# Side-chain choices for an antibody against a helix-turn-helix regulator

The target is a helix-turn-helix transcriptional regulator from Enterobacteriaceae, possibly a single domain of it: MDSYKIAYLLSRIHEIEPLVYSLSVSTDITFTEKIKKIIESDLSRNWKLMDLRDILHMSEVSIRKKLEKENNNFNALVLDIRMHHAAKMITSTEKHINSIAYDVGYTSTSYFIRNFKSYFGITPKQFSLKVKRNN

The starting binder is an antibody Fv: VH: QVQLVQSGAEVKKPGASVKVSCKGSGYTSTFYAMHWVRQAPGQRLEWIGEIIPHVNLIRYNQKFKGRVTLTVDISASTAYMELSSLRSEDTAVYYCARMRLILFSDTIWGQGTLVTVSS VL: DVVMTQSPLSLPVTPGEPASISCRSSQSLLHSNGKTYLNWYLQKPGQSPQLLIYGASNRASGVPDRFSGSGSGTDFTLKISRVEAEDVGVYYCMQALERPLTFGQGTKVEIK

Folding the sequences together gives this model.
């Protein structure tokens, strides 16, 4: 195993552990909100349920069941987070649409555009024109 | 438990305006849109528009363009629909509906507000 | 606008028997992400509509498993495996792929 891969993995563990501990002692936020904060800590990552299993020390079944209790599921939550962060980036930055797509975890700009349109009802370009014209 | 409570029935004359409110008890807005739908007597449900306040997006059915205004007071957890230049054809029950953006997979409807337009 | 067409418009049923309602859209409701943007709602007498099925085949929370949805593309079916008295009301399909959102005419289900 390459030493730089080991160092990268270790650096990710150190960055995440304080966040996970803080979330685990909190009684004022929902499980969905805890998952949201974890995903937002590394938004471009290709998040899988097994990543949450390893971070939270919970089984994938337990994670699914806790999300279901809150009328959620992992894939829906990831899509929600990605789309809203993309909208905020369009509003607050001058980044190219393909750069925004990759920043929120898409490898295909065209797939991002179609998902954004089905989610918000307009394309990212149409959204940008509406928002920038308004201020 | 999330509930949507709408303002009471209204009787209006042609040419007037009506403003219907929709208050959410425990309203969570980030991944949801507030939609407005009406149902005239004996007619199918008809979509009026949607508002997604957290991303400042408002969409109207072109049939109502220029006559409908959707707003949200986030601090009061209340959405509003105002319909102007009322006609007798606007007599309907008006519903607010909170819909999850993804596939509209979670939908909660208000109780409806009857608006009657008569001379 | 996407036109939604339901059949039948009136469906008298006997309790315990199956029922089937068809919905057809004027264009495909299948998105390139593999999801289908078709929902079913039930409006019981004197009540607001309630969500039954989303994404053509997914039951909403709290909906009994006697309700099932199927279909893709332009042709969709809602099935009730064994109709109960509480299932009376008007059933609507709705497409959510394009704006404006559009509904079918409704299918009135009643006990005979």
């Amino acid at each position: 195993m390459d030493s730089y891969k080991i160092a990268y993995l270790l650096s990710r563990i150190h960055e995440i552990e304080p966040l996970v501990y803080s979330l685990s002692v909190s009684t004022d936020i929902t499980f969905t909100e805890k998952i949201k904060k974890i995903i937002e800590s590394d938004l471009s990552r290709n998040w899988k349920l097994m990543d949450l299993r390893d971070i939270l020390h919970m089984s994938e079944v337990s994670i699914r069941k806790k999300l279901e209790k809150e009328n959620n599921n992992f894939n829906a939550l990831v899509l929600d987070i990605r789309m809203h962060h993309a909208a905020k980036m369009i509003t607050s930055t001058e980044k190219h649409i393909n750069s925004i797509a990759y920043d929120v975890g898409y490898t295909s700009t065209s797939y991002f555009i179609r998902n954004f349109k089905s989610y918000f009802g307009i394309t990212p370009k149409q959204f940008s024109l509406k928002v920038k014209r308004n201020n | 438990q999330v509930q949507l409570v709408q303002s009471g029935a209204e009787v209006k004359k042609p040419g007037a305006s009506v403003k219907v409110s929709c208050k959410g008890s425990g309203y969570t807005s980030t991944f949801y849109a507030m939609h407005w739908v009406r149902q005239a007597p004996g007619q199918r449900l008809e979509w009026i528009g949607e508002i997604i306040p957290h991303v400042n997006l408002i969409r109207y059915n072109q049939k109502f363009k220029g006559r409908v205004t959707l707003t949200v007071d986030i601090s009061a957890s209340t959405a509003y629909m105002e319909l102007s230049s009322l006609r007798s054809e606007d007599t309907a029950v008006y519903y607010c509906a909170r819909m999850r953006l993804i596939l509209f997979s979670d939908t909660i409807w208000g109780q409806g507000t009857l608006v009657t337009v008569s001379s | 606008d996407v036109v939604m067409t339901q059949s039948p418009l009136s469906l008298p049923v006997t309790p315990g028997e199956p029922a089937s309602i068809s919905c057809r859209s004027s264009q495909s409701l299948l998105h390139s992400n593999g999801k289908t943007y078709l929902n079913w709602y039930l409006q019981k007498p004197g009540q607001s509509p309630q969500l039954l099925i989303y994404g053509a085949s997914n039951r909403a929370s709290g909906v009994p498993d006697r309700f099932s949805g199927s279909g893709s593309g332009t042709d969709f079916t809602l099935k009730i495996s064994r109709v109960e008295a509480e299932d009376v009301g008007v059933y609507y399909c709705m497409q959510a792929l394009e704006r404006p959102l559009t509904f079918g005419q409704g299918t009135k289900v009643e006990i005979k």

Binder residues carry H: for the heavy chain or L: for the light chain, and residues without a prefix belong to the target. Numbering runs sequentially along each chain and follows no antibody scheme.

The site is mostly helical. In the starting design, CDR-H1 and CDR-H3 meet the region around Asp80, with CDR-H3 also reaching Tyr119. CDR-H2 covers a largely nonpolar patch formed by Ala87, Phe120, Ile122 and Phe127, while CDR-L1 sits beside Arg114 and Ser118.

Every structure here, and every gain, loss or tie, is a computational estimate and not a measurement. Each variant is compared with the baseline, the best design up to that point.

## 1. H:p.Phe31Met

This CDR-H1 edit is predicted to weaken binding. The ring of H:Phe31 lies against Lys36, Leu77, Asp80, Ile81 and His84, whereas the methionine variant cannot be placed reliably on the target. A flexible chain may fit this surface less well than a flat ring, but there are no dependable new contacts to test that idea. The starting design remains the baseline.

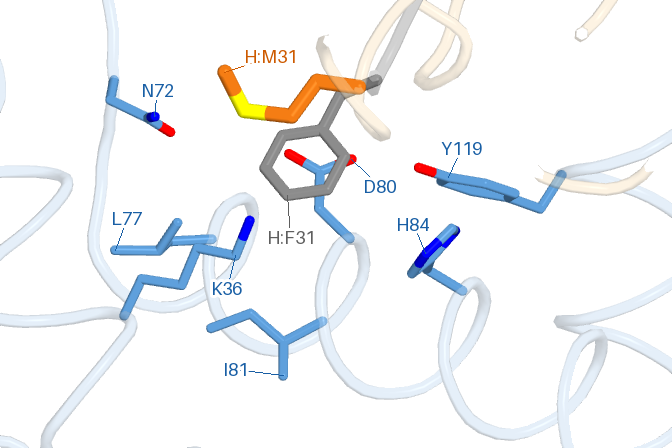
H:p.Phe31Met, with the old side chain in gray, the new one in orange and target residues, including Lys36, Asp80 and His84, in blue. Throughout, dashed lines are the polar contacts of just the one model drawn; the text goes by what most predictions agree on, which may be fewer bonds.

## 2. H:p.Arg100Gln

Glutamine at this CDR-H3 position is predicted to weaken binding and is not kept. H:Arg100 forms a salt bridge with Asp80 and a hydrogen bond to Asn72. With glutamine, the arrangement of the complex becomes uncertain. A shorter, neutral side chain cannot form that salt bridge, which plausibly contributes to the loss.

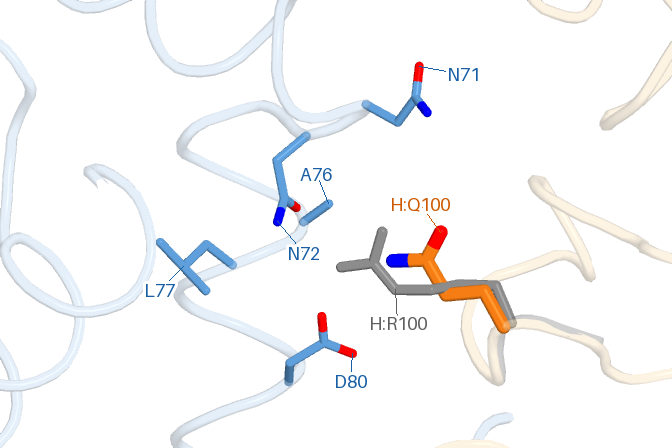
H:p.Arg100Gln laid onto the baseline pose, near Asn72 and Asp80.

## 3. H:p.Ile102Trp

Predicted binding is about the same with tryptophan, so the baseline stands. H:Ile102, in CDR-H3, rests against Ala76, Leu79, Asp80 and Tyr119. The bulky indole retains only Ala76, while elsewhere H:His54 gains contact with His84. The gain may offset the losses, so a tie need not mean an unchanged interface.

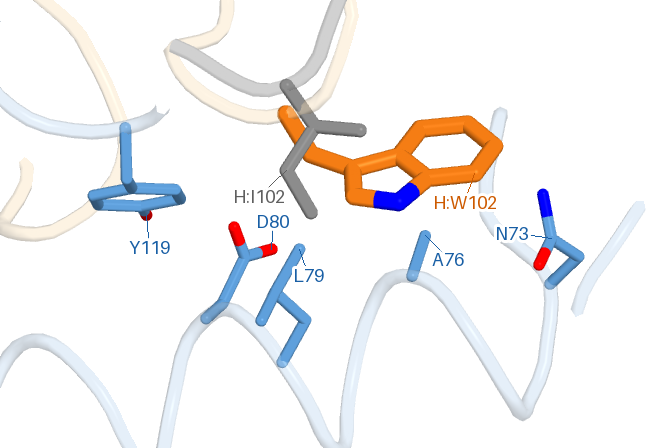
H:p.Ile102Trp beside Ala76, Leu79, Asp80 and Tyr119.

## 4. H:p.Arg100Lys

Lysine preserves the positive charge, yet it too is predicted to weaken binding. The arginine's links to Asp80 and Asn72 give way to a complex with no well-defined geometry. Taken with the glutamine variant, this suggests that charge alone is insufficient and that arginine's reach and flat guanidinium group matter. H:Arg100 stays.

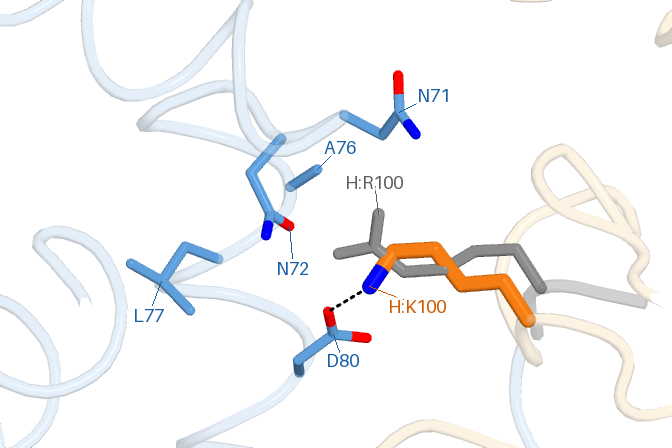
H:p.Arg100Lys with Asn72, Ala76 and Asp80.

## 5. H:p.Phe31Leu

Weaker binding is predicted for leucine, and the edit is dropped. As with methionine, no trustworthy model emerges to show what replaces the ring's contacts around Leu77 and His84. Both substitutes are hydrophobic, so being nonpolar is apparently not enough at this position.

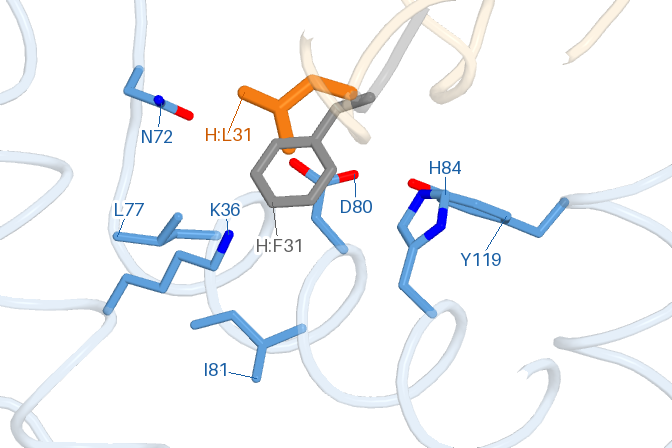
H:p.Phe31Leu among Lys36, Leu77, Asp80, Ile81 and His84.

## 6. L:p.Tyr37Phe

Removing this CDR-L1 hydroxyl is predicted to strengthen binding greatly. L:Tyr37 hydrogen-bonds to Ser118. Phenylalanine instead sets its ring against that serine, and L:Asn33 gains a hydrogen bond to it. Ser118 thus keeps a polar partner while acquiring a nonpolar neighbour, which may suit it better. This variant becomes the baseline.

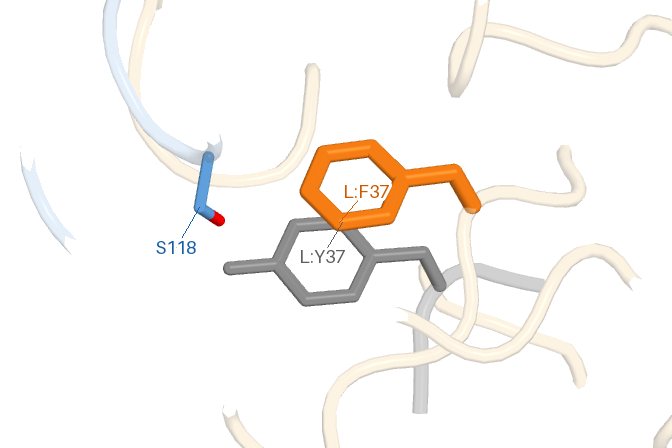
L:p.Tyr37Phe next to Ser118.

## 7. H:p.Val55Gln

This CDR-H2 edit is predicted to weaken binding sharply. H:Val55 nestles among His84, Ala87, Phe120 and Phe127, and the glutamine variant finds no reliable placement. A longer, polar side chain is probably a poor match for this patch, where an amide would give up water with few partners to replace it. Valine is retained.

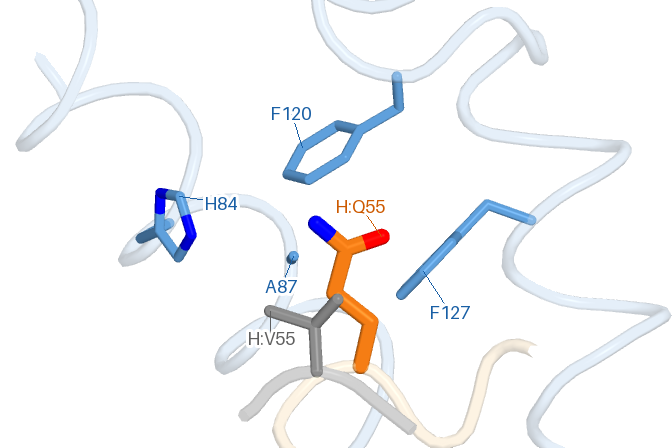
H:p.Val55Gln laid onto the baseline pose, with His84, Ala87, Phe120 and Phe127.

## 8. L:p.Ser32Arg

Arginine here in CDR-L1 leaves predicted binding essentially unchanged and is not adopted. In the baseline, L:Ser32 only grazes Arg114. The new side chain brings a like charge close to that residue without an evident penalty, perhaps because both long side chains can move and be screened by water.

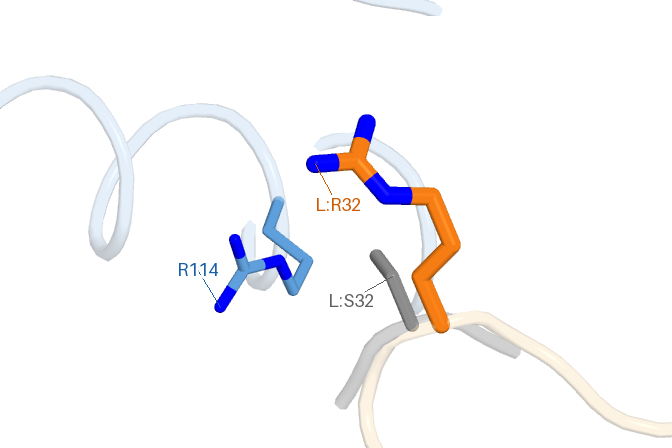
L:p.Ser32Arg next to Arg114.

## 9. H:p.Arg59Lys

Much weaker binding is predicted for this conservative CDR-H2 swap. H:Arg59 hydrogen-bonds to the backbone of Phe120 and Gly121 and also lies against Gly121. Lysine keeps only the bond to Phe120. Arginine spreads its donors across a plane, which probably fits this stretch of backbone better than a compact amino group does. The baseline keeps arginine.

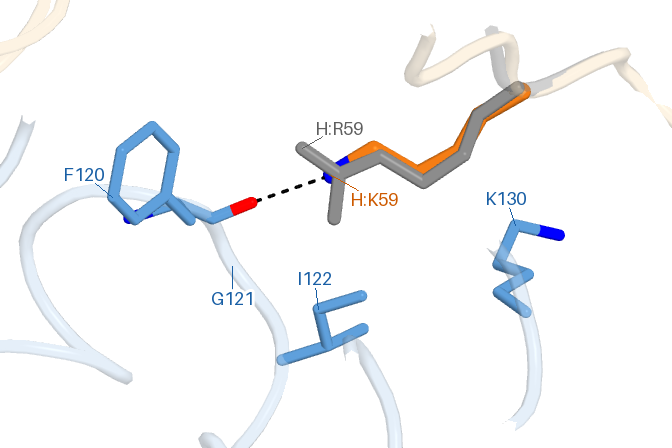
H:p.Arg59Lys with Phe120, Gly121, Ile122 and Lys130.

## 10. L:p.His31Phe

Phenylalanine at this CDR-L1 position is predicted to strengthen binding. Where L:His31 contacts only Ser118, the new ring reaches Arg114 and Lys117 as well. Arginine and lysine have long hydrocarbon stems beneath their charged tips, and a larger, less polar ring may make good use of them. The edit joins L:p.Tyr37Phe in the baseline.

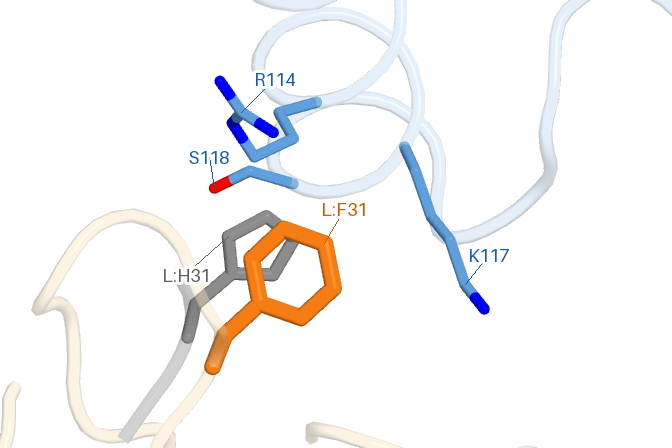
L:p.His31Phe beside Arg114, Lys117 and Ser118.

## 11. L:p.Phe37Tyr

Restoring the tyrosine is predicted to weaken binding. L:Phe37 sits against Ser118, whereas tyrosine now merely brushes it and does not recover its original hydrogen bond. H:Arg59 gains contact with Gly121, but that does not make up the difference. The hydroxyl appears unfavorable in both backgrounds, and phenylalanine stays.

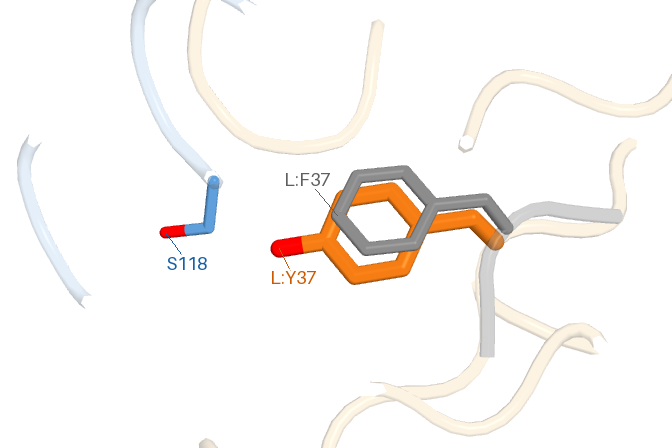
L:p.Phe37Tyr next to Ser118.

## 12. H:p.His54Gln

This CDR-H2 edit makes no appreciable difference to predicted binding. H:His54 has only a glancing contact with Lys88, and glutamine is similarly loose against His84 and Lys88. Neither side chain seems to contribute much, and the baseline is unchanged.

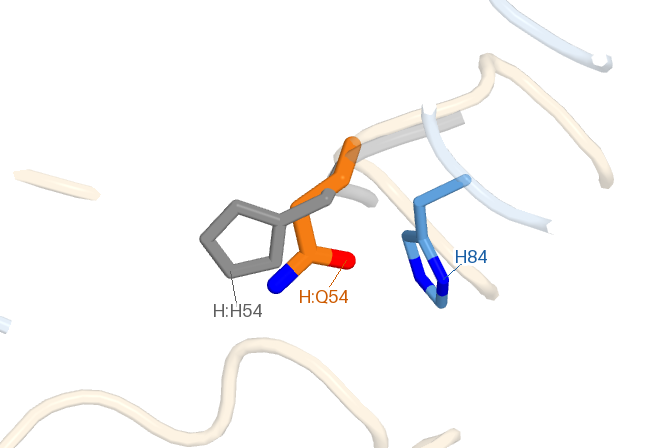
H:p.His54Gln near His84.

## 13. H:p.Leu101Tyr

Tyrosine at this CDR-H3 position is predicted to weaken binding severely and is rejected. H:Leu101 leans on Tyr119, and the replacement keeps that contact while adding His84 and Phe120. The contacts alone do not explain the loss. Crowding or a poorly accommodated hydroxyl is possible, and either would show why touching more of the target need not help.

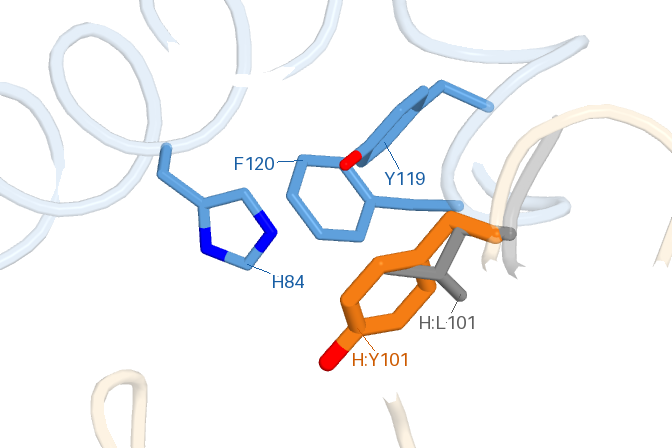
H:p.Leu101Tyr among His84, Tyr119 and Phe120.

## 14. H:p.Leu57Val

Shortening this CDR-H2 side chain is predicted to weaken binding greatly. H:Leu57 spans Phe127 and Lys130, but valine reaches only Phe127. Nearby, H:Arg59 also loses its hydrogen bond to the Phe120 backbone, suggesting that the leucine helps seat this part of the binder. Leucine is kept.

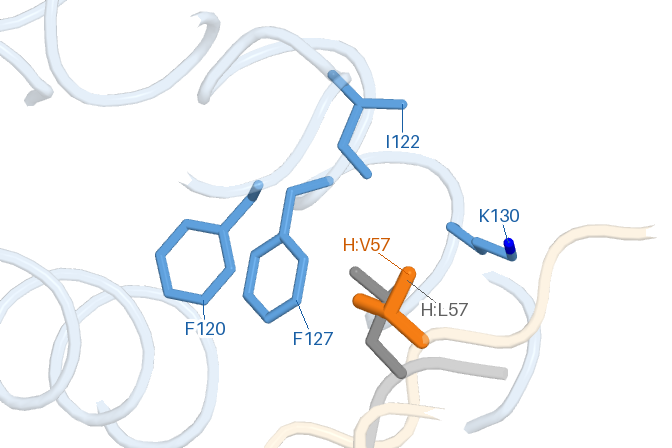
H:p.Leu57Val with Phe120, Ile122, Phe127 and Lys130.

## 15. H:p.Asp106Asn

Predicted binding holds steady when this CDR-H3 charge is removed. Neither aspartate nor asparagine makes a lasting contact with the target, which is consistent with the tie. The edit is not carried forward.

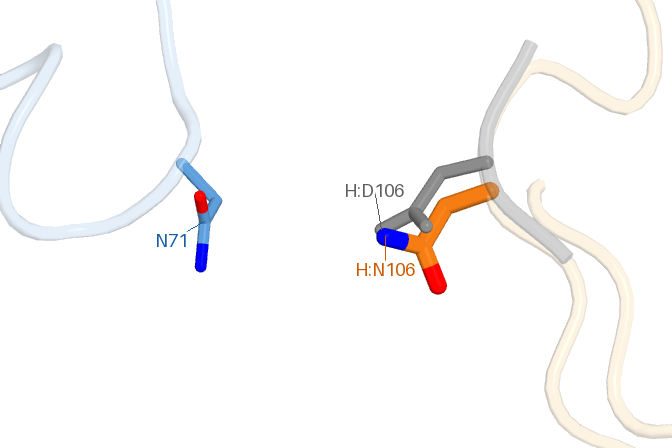
H:p.Asp106Asn shown with Asn71.

## 16. H:p.Leu57Ile

Although it matches leucine in size, isoleucine is predicted to weaken binding by a wide margin. It keeps Phe127 and gains Phe120, but loses Lys130. Valine and isoleucine both branch at the beta carbon and both give up Lys130, so leucine's more distant branch point may be what fits here. The baseline stands.

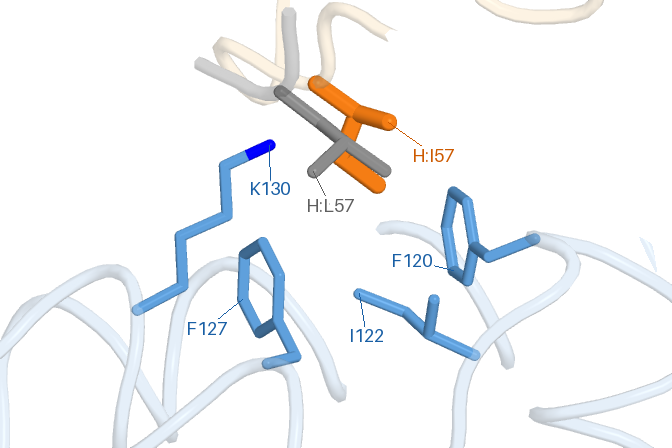
H:p.Leu57Ile with Phe120, Ile122, Phe127 and Lys130.

## 17. H:p.Phe31Gly

Removing this side chain altogether is predicted to strengthen binding, and the variant becomes the baseline. H:Phe31 contacts Lys36, Leu77, Asp80 and His84, whereas glycine only skims Asp80 and Tyr119. The backbone hydrogen bond between H:Thr30 and His84 also disappears, as does the bond from H:Arg100 to Asn72.

These losses do not explain the improvement. Glycine may let the loop relax in a way that phenylalanine, methionine and leucine cannot, although the last two were tried on an earlier baseline.

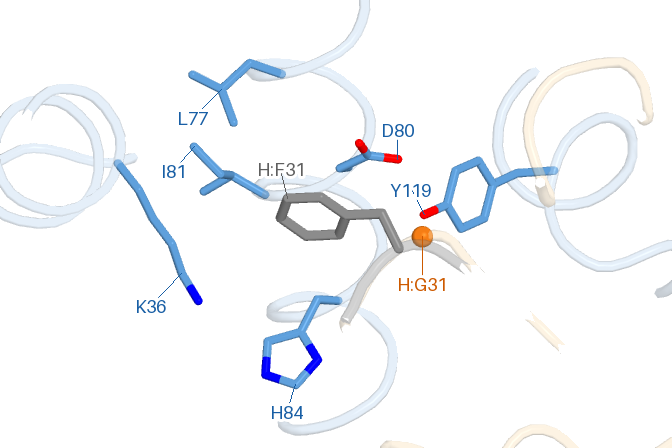
H:p.Phe31Gly with Lys36, Leu77, Asp80, His84 and Tyr119.

## The resulting design

The best design carries H:p.Phe31Gly + L:p.His31Phe + L:p.Tyr37Phe and is predicted to bind far more strongly than the start, with a confidently modelled interface.

Its sequence is: VH: QVQLVQSGAEVKKPGASVKVSCKGSGYTSTGYAMHWVRQAPGQRLEWIGEIIPHVNLIRYNQKFKGRVTLTVDISASTAYMELSSLRSEDTAVYYCARMRLILFSDTIWGQGTLVTVSS VL: DVVMTQSPLSLPVTPGEPASISCRSSQSLLFSNGKTFLNWYLQKPGQSPQLLIYGASNRASGVPDRFSGSGSGTDFTLKISRVEAEDVGVYYCMQALERPLTFGQGTKVEIK

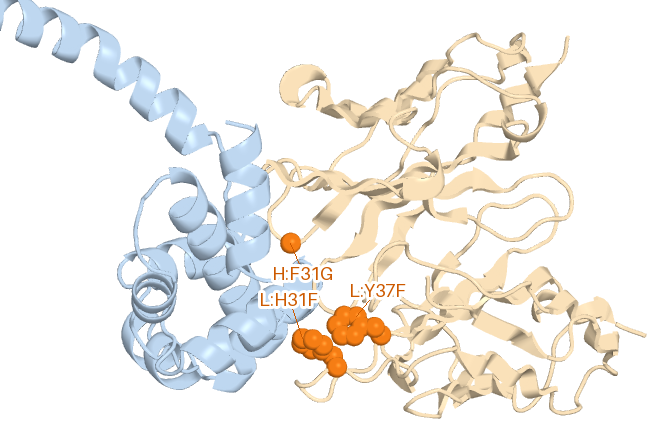
The whole final complex, with the target in pale blue, the binder in pale orange and the side chains that differ from the start as orange spheres.

## What this target wants from a binder

Around Phe120 and Phe127, the predictions favor aliphatic side chains of a particular shape: H:Val55 and H:Leu57, with H:Leu101 against neighbouring Tyr119. Glutamine at H:55, beta branching at H:57 and tyrosine at H:101 are the choices to avoid, each carrying a large predicted cost.

The favored polar anchors are arginines, with H:Arg59 on the Phe120 backbone and H:Arg100 paired with Asp80. Lysine is not an adequate substitute for either in these models.

Near Ser118, the predictions prefer phenylalanine at L:31 and L:37 to the more polar rings, leaving L:Asn33 to supply the hydrogen bond. At H:31 they favor glycine over phenylalanine, and phenylalanine over methionine or leucine. The edits tried at L:32, H:54, H:102 and H:106 make little predicted difference, so these positions appear to allow more freedom.